The starting design was a 74-residue minibinder that rested its third helix against an antibiotic biosynthesis monooxygenase from Actinomycetes.

Target sequence: MNIVVPEGSGPVGICGFARPRPERAEELERLLLSFVEPTRAEPGAWQYQVHRAAADPTTLVFYELWRSGDDLLRHLARPDLVRFQETRMEYLREDLEIHWLTPLTAETPARGPRQDA

Starting binder: SNPGFEISREDMREFRRADRELAAAGASEEDRREFREIFERALAGDSEAVFLGNVKFQLFLRPARRRRRRARRR

This is the structural model for those sequences.
Amino acid sequence: MNIVVPEGSGPVGICGFARPRPERAEELERLLLSFVEPTRAEPGAWQYQVHRAAADPTTLVFYELWRSGDDLLRHLARPDLVRFQETRMEYLREDLEIHWLTPLTAETPARGPRQDA
Amino acid sequence: SNPGFEISREDMREFRRADRELAAAGASEEDRREFREIFERALAGDSEAVFLGNVKFQLFLRPARRRRRRARRR
Repeated sequence: MNIVVPEGSGPVGICGFARPRPERAEELERLLLSFVEPTRAEPGAWQYQVHRAAADPTTLVFYELWRSGDDLLRHLARPDLVRFQETRMEYLREDLEIHWLTPLTAETPARGPRQDA
Repeated sequence: SNPGFEISREDMREFRRADRELAAAGASEEDRREFREIFERALAGDSEAVFLGNVKFQLFLRPARRRRRRARRR
């Protein structure tokens, strides 16, 4: 299935669920974690986090917040992401479940310790 | 289409349609050339180029529409 990033110029959020084949679960977790630091260095990657679902720890949950759909699209064009997307069903027992989010609260990149109220 | 067969007529029609849409939105010649190159990779059997092509189409359409509405070049 083709990913269609929401149109518009504002921030784009993602809440996603990855459900690995049991025999590939550790491998998929390592792969998804390997994306974290490179992605956080990308322009417009405001949030990029990977979790295990507490009620079902075999399910990985990722939360992303991008400054713009353009920034997300540039991220998706990275060779490692393209390769993951092309091969993802080798890891998954069902396809990724993606929910697009529009932020309702003001969200900016982490501004560091000097952020005051 | 016939997925095991060589390049399908359906694939050619879809590419031409997408490229015309980029042109109508005012995408640069450089972006359209890159999109064609990605399509050629897909024709040569590079399965990653299908996903990349969809991503690049979306990316090239969005800024081109904004530039075209301003009717200016930088």

All structures and binding changes described here were computed predictions, unconfirmed by experiment.

The binder's F51, L52, V55 and L59 formed a hydrophobic strip over a helical patch of the target that included L73, L76, A77 and V82. At one end, binder S47 and E48 met target E86. Toward the other, binder Q58 and R62 hydrogen-bonded to the backbone of the target's N-terminal loop, and R62 and R66 formed salt bridges with target D70. Each step was made on, and compared with, the best design so far, called the baseline.

## Step 1: N2→R

N2→R was expected to reduce affinity, so the starting design remained the baseline. This binder loop position had no lasting contact with the target as either asparagine or arginine, leaving the loss unexplained by the interface.

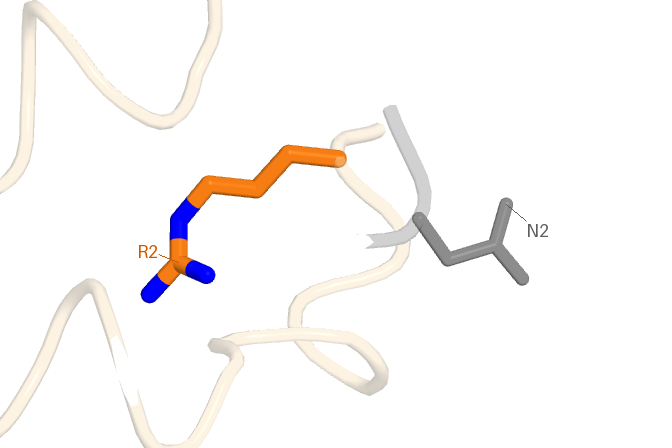
N2→R, with the old binder overlaid on the new pose, the old side chain gray and the new orange; target residues, blue in other close-ups, are too distant to appear. Dashes in these pictures mark polar contacts in a single prediction; the text follows the consensus of the predictions, so the two can differ.

## Step 2: L52→R

With L52→R, predicted affinity fell sharply. Leucine had packed against target A77 and V82, whereas the variant could not be placed reliably on the target. A long, charged side chain probably suited this small nonpolar patch poorly, and leucine stayed.

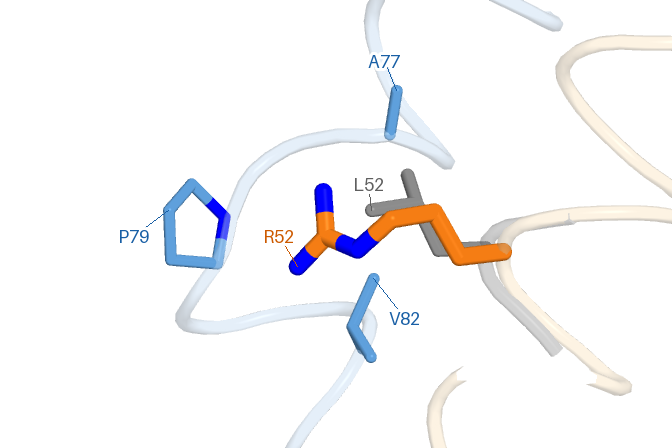
L52→R beside target A77, P79 and V82.

## Step 3: N54→Q + L59→Q + R62→Y + P63→R

These third-helix substitutions were expected to reduce affinity greatly and were discarded. No dependable binding arrangement emerged. Binder N54 and P63 had only grazed the target, but L59 had lain against its D70, L73 and R74, and R62 had paired with D70. Losing leucine's packing and arginine's charge may both have mattered, although their effects were not separated.

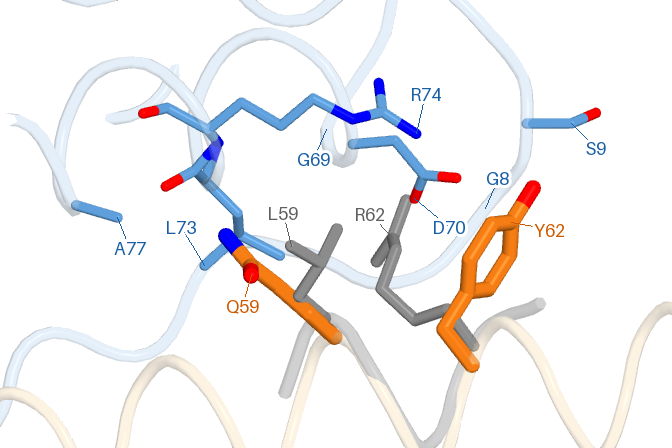
R62→Y and L59→Q, overlaid on the earlier pose, near target G8, D70, L73 and R74.

## Step 4: E48→Y + N54→Q + R62→H + R66→N

A large loss of affinity was predicted for this combination, and the baseline stood. The variant had no well-defined position on the target. It lacked the arginines that had paired with target D70, a role that shorter, largely neutral histidine and uncharged asparagine were unlikely to fill. Replacing E48, which had rested on target V82, R83 and E86, could also have contributed.

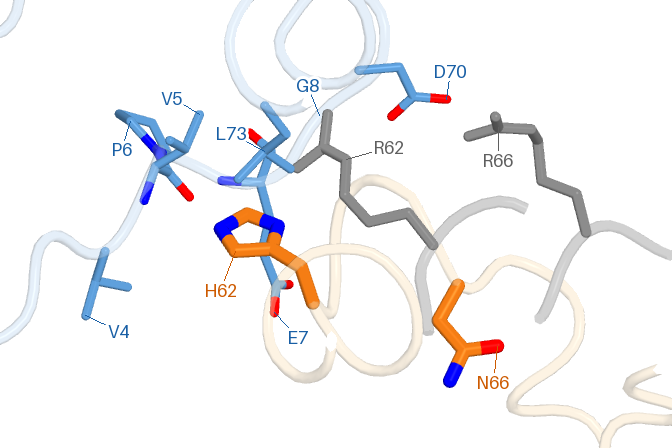
R62→H and R66→N, overlaid on the earlier pose, near target P6, G8 and D70.

## Step 5: F51→I

F51→I was expected to enhance affinity and entered the baseline. Phenylalanine had contacted target I3, V82 and Q85. Isoleucine kept V82 and Q85 but exchanged I3 for E86, while binder R62 gained packing against target D70. The smaller, branched side chain may have fitted the helical surface more comfortably while keeping the strip hydrophobic.

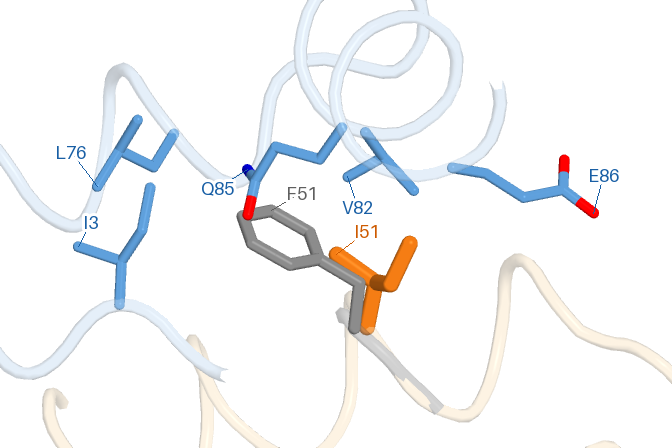
F51→I among target I3, V82, Q85 and E86.

## Step 6: R62→M

Predicted affinity dropped steeply with R62→M, so arginine was retained. It had linked the backbone of target P6 and G8 to the side chain of D70, and without it the binder's placement became uncertain. Methionine offers length and flexibility but no charge or side-chain hydrogen-bond donor, suggesting that packing alone was insufficient here.

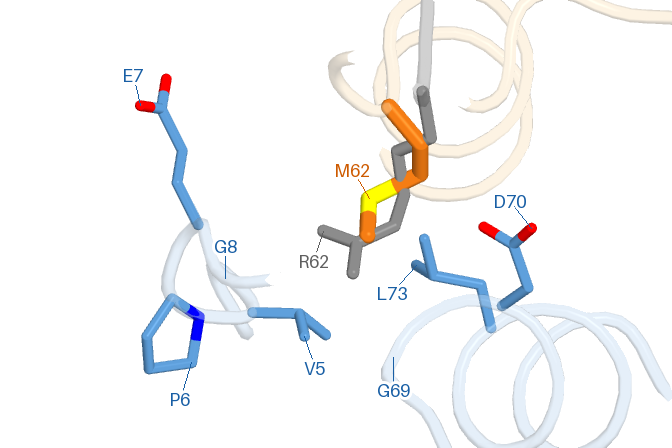
R62→M near target P6, G8, G69 and D70.

## Step 7: E48→A

E48→A was expected to reduce affinity substantially and was set aside. In the baseline, glutamate lay along target V82, R83 and E86 and formed a salt bridge with R83. Alanine only brushed V82 and E86, and binder R62 lost its packing against target D70. Glutamate's reach and charge pairing apparently outweighed any repulsion from nearby E86.

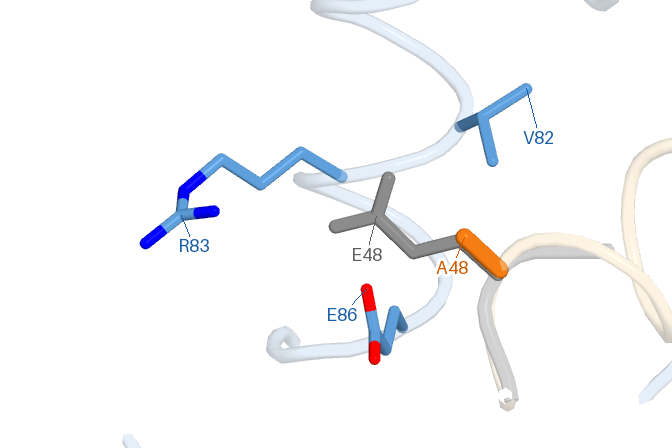
E48→A facing target V82, R83 and E86.

## Step 8: L43→K + E48→D + L52→R + N54→S

Together, these substitutions were predicted to weaken binding severely, and none was kept. The complex could not be modelled with confidence. Binder L43, in the second helix, had made no stable target contact, and N54 only marginal ones. Arginine at 52 had already been damaging alone, making it a plausible cause, while the shorter aspartate at 48 might have struggled to reach target R83.

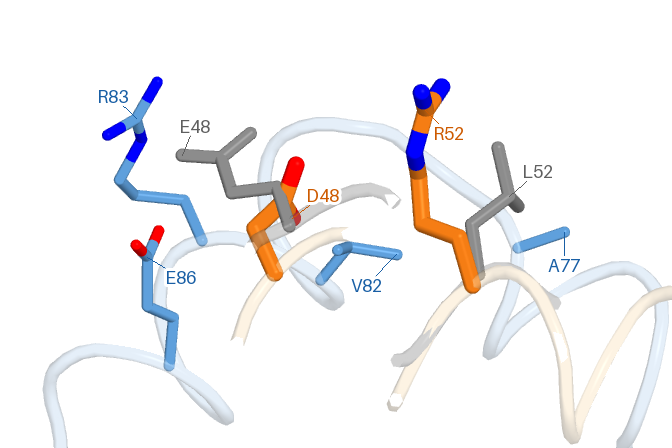
E48→D and L52→R with target A77, V82, R83 and E86.

## Step 9: R62→N

For R62→N, the expected result was much lower affinity, leaving the baseline unchanged. Asparagine merely skimmed target E7, giving up arginine's hydrogen bonds to the target loop and its salt bridge with D70. Although polar, it was probably too short to span the site, and it lacked the complementary charge.

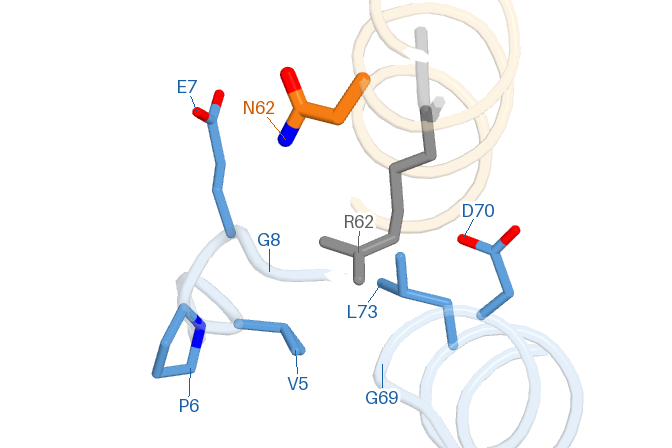
R62→N beside target P6, E7, G8 and D70.

## Step 10: N54→V

N54→V left predicted affinity essentially unchanged and was not adopted. Where asparagine had lightly touched target N2 and I3, valine packed against M1 and I3. Binder V55 and Q58 also gained contact with target I3 and V4, respectively, while R62 lost packing against target D70. Extra packing along the loop thus brought no clear net benefit.

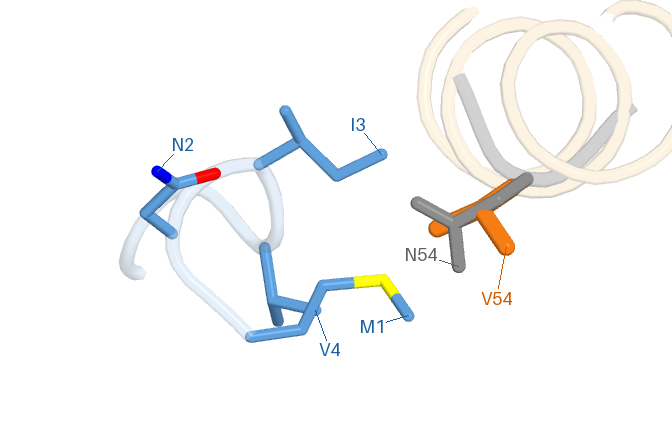
N54→V alongside target M1, N2, I3 and V4.

## Step 11: V55→M + Q58→M + L59→Y + P63→K

This set was expected to reduce affinity drastically and was dropped. It yielded no reliable bound structure. Binder V55 had sat against target L73, L76 and A77, with L59 alongside, so larger residues may have crowded the centre of the interface. Methionine also could not reproduce Q58's side-chain hydrogen bonds to the backbone of target I3 and V5. No single substitution could be assigned the loss.

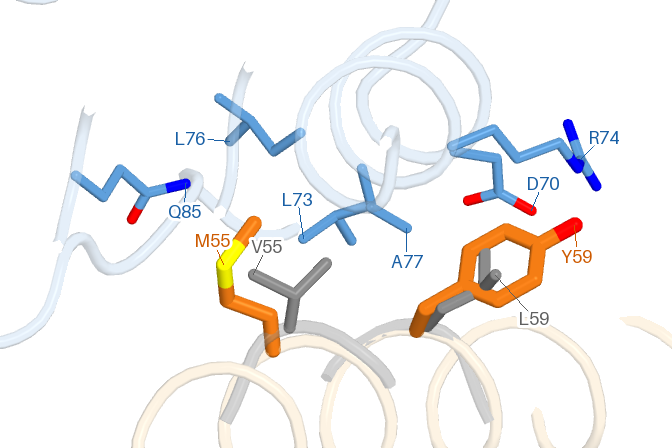
V55→M and L59→Y, overlaid on the earlier pose, near target L73, R74, L76 and A77.

## Step 12: N54→H

A gain in affinity was predicted for N54→H, which joined I51 in the baseline. In place of asparagine's glancing contacts, histidine packed against target N2 and hydrogen-bonded to the backbone of I3. This closer engagement of the loop may have outweighed the packing lost between binder S47 and E48 and target E86, and between binder R62 and target D70.

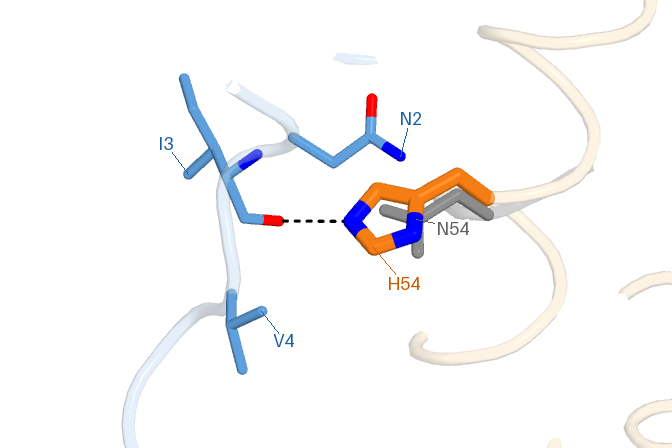
N54→H next to target N2, I3 and V4.

## Step 13: M12→R + A18→R + H54→N + K56→L

These substitutions were expected to reduce affinity and were not carried forward. In the binder's first helix, position 12 still had no steady contact, and R18 only grazed target N2. In the third, N54 preserved histidine's contacts this time, L56 brushed target A77 as lysine had, and E48 regained packing against target E86. The contacts offered no clear reason for the decline.

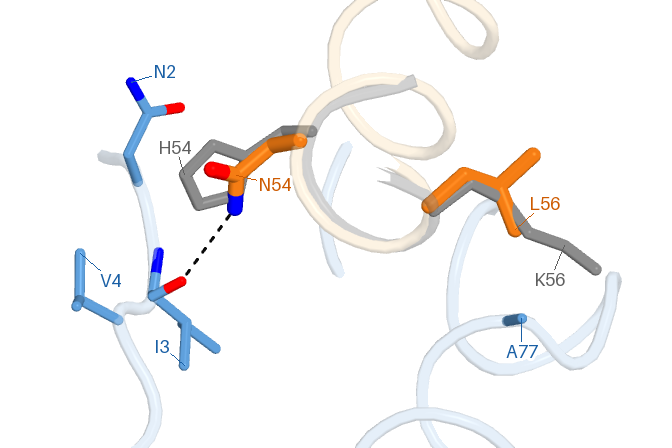
H54→N and K56→L with target N2, I3, V4 and A77.

## Step 14: E48→D + L52→V + H54→F + R66→E

Computed affinity was far lower with this group, so the baseline held. How the variant would sit was uncertain. Shorter side chains at 48 and 52 may have loosened contact around target V82 and R83, and phenylalanine lacked histidine's hydrogen-bonding groups. Glutamate at 66 also put a negative charge where arginine had paired with target D70. Any of these could have contributed.

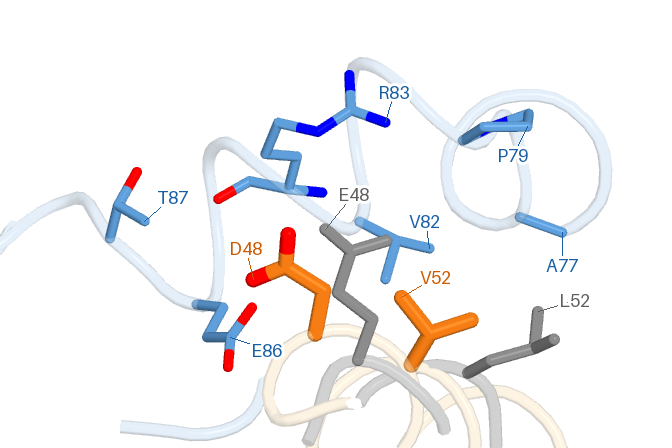
E48→D and L52→V, overlaid on the earlier pose, near target A77, V82, R83 and E86.

## Step 15: K56→L

On its own, K56→L was expected to reduce affinity sharply, and lysine stayed. This third-helix residue had scarcely touched target A77, yet the variant had no trustworthy placement. So faint a contact did not explain the result, particularly as the same substitution had left the interface largely intact within the combination in step 13.

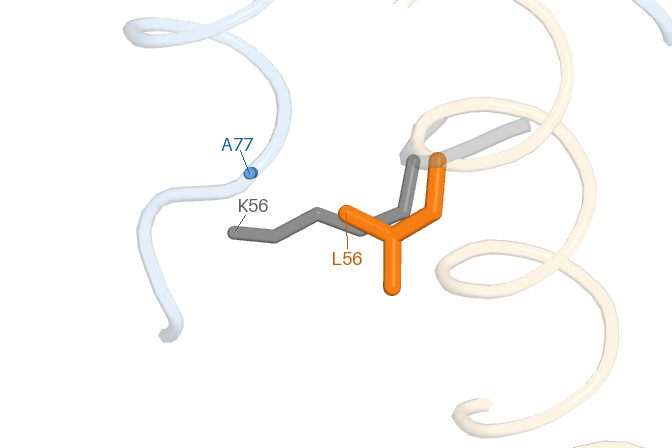
K56→L near target A77.

## Step 16: A23→K

A23→K lowered predicted affinity and was rejected. Neither alanine nor lysine at this first-helix position made sustained contact with the target, so direct interactions could not account for the change.

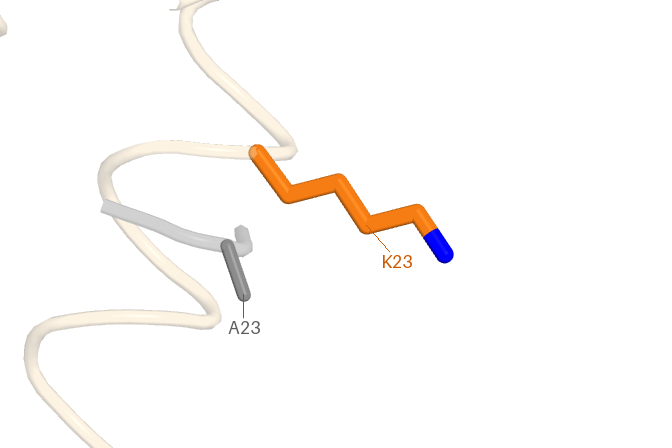
A23→K, with no target residue near enough to be shown.

## Step 17: I51→F + H54→N + R67→A + R70→A

Reduced affinity was expected from this combination, and the baseline kept I51 and H54. Phenylalanine added packing against target I3 and L76 and a backbone hydrogen bond to E86, while N54 still bonded to target I3 but no longer packed against N2. Binder S47 lost its hydrogen bond to target E86, although E48 regained packing there. Binder positions 67 and 70 stayed outside the interface. With gains and losses mixed, the cause remained unresolved.

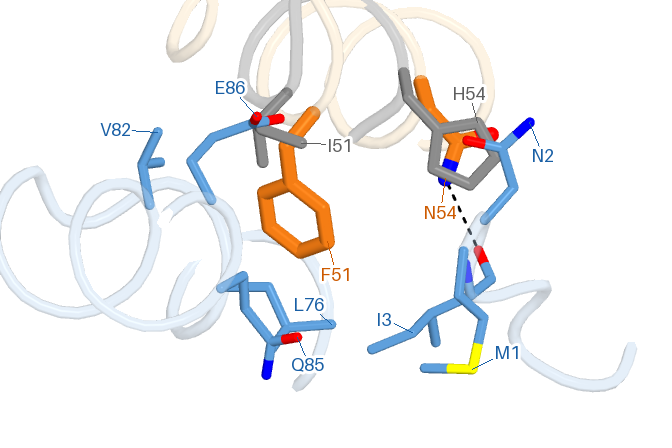
I51→F and H54→N among target N2, I3, L76, V82 and E86.

## Step 18: N2→R + G26→Q + R67→A + R68→A

These substitutions were expected to enhance affinity, and all passed into the baseline. Binder position 2 only brushed target E86 before and after, while loop position 26 and third-helix positions 67 and 68 made no persistent contact. The interface therefore did not explain the gain. N2→R alone had been unfavorable in the starting design, and the credit here belonged to the set as a whole.

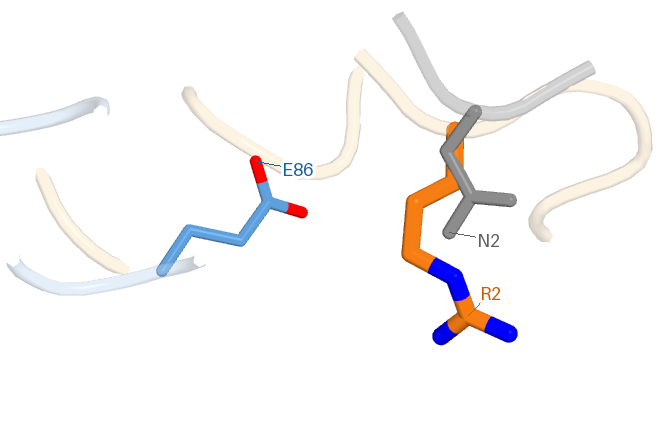
The binder's N2→R near target E86.

## Step 19: P63→R

P63→R made no appreciable difference to predicted affinity, so proline remained. Proline had lightly touched target D70. Arginine instead brought its positive charge near target R74, and binder L59 lost its packing against that residue. Neither change appeared to carry much net cost.

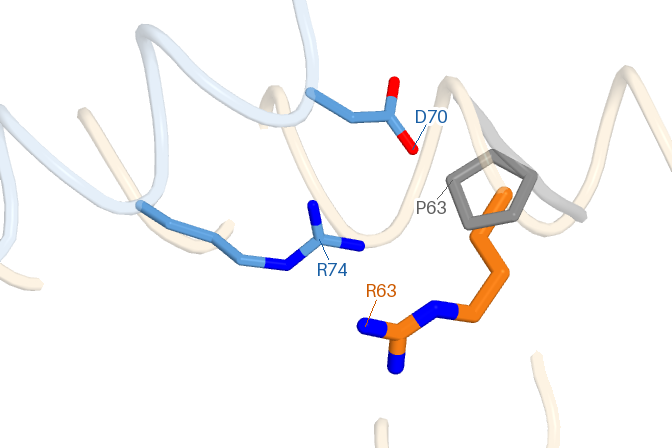
P63→R with target D70 and R74.

## The resulting design

The best design came from step 18 and carried N2→R + G26→Q + F51→I + N54→H + R67→A + R68→A. Its predicted affinity was far higher than that of the starting design, and its interface was modelled with confidence.

Final binder: SRPGFEISREDMREFRRADRELAAAQASEEDRREFREIFERALAGDSEAVILGHVKFQLFLRPARRAARRARRR

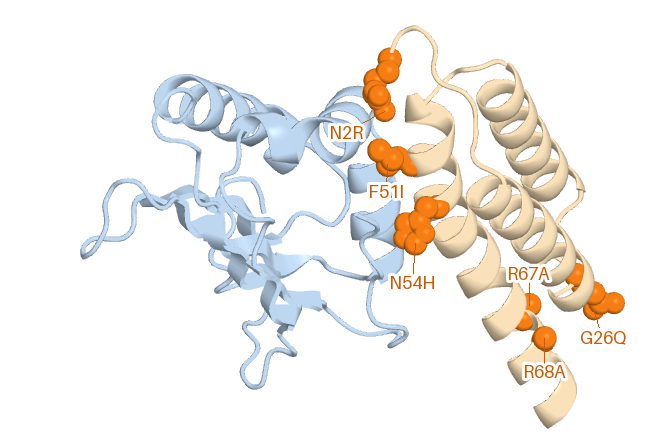
The final complex, with the target pale blue, the binder pale orange and side chains that differ from the start as orange spheres.

## What the target wanted from a binder

The predictions favored a helix with a compact hydrophobic face, with I51, L52, V55 and L59 covering the target surface around L73, L76, A77 and V82. Isoleucine was preferred to phenylalanine at 51. Positions 55, 58 and 59 were changed only in combinations, so their individual requirements were less certain.

Around that face, the favored polar residues could reach specific partners: H54 and Q58 for the backbone of the target's N-terminal loop, S47 for target E86, E48 for target R83, and R66 for target D70. The strongest case was for R62, whose long, positively charged side chain engaged both the loop and D70.

The predictions argued against replacing R62, trimming E48 to alanine, putting arginine at 52 or making K56→L alone. They also disfavored changing several central contacts at once, as every such combination brought a large expected loss of affinity.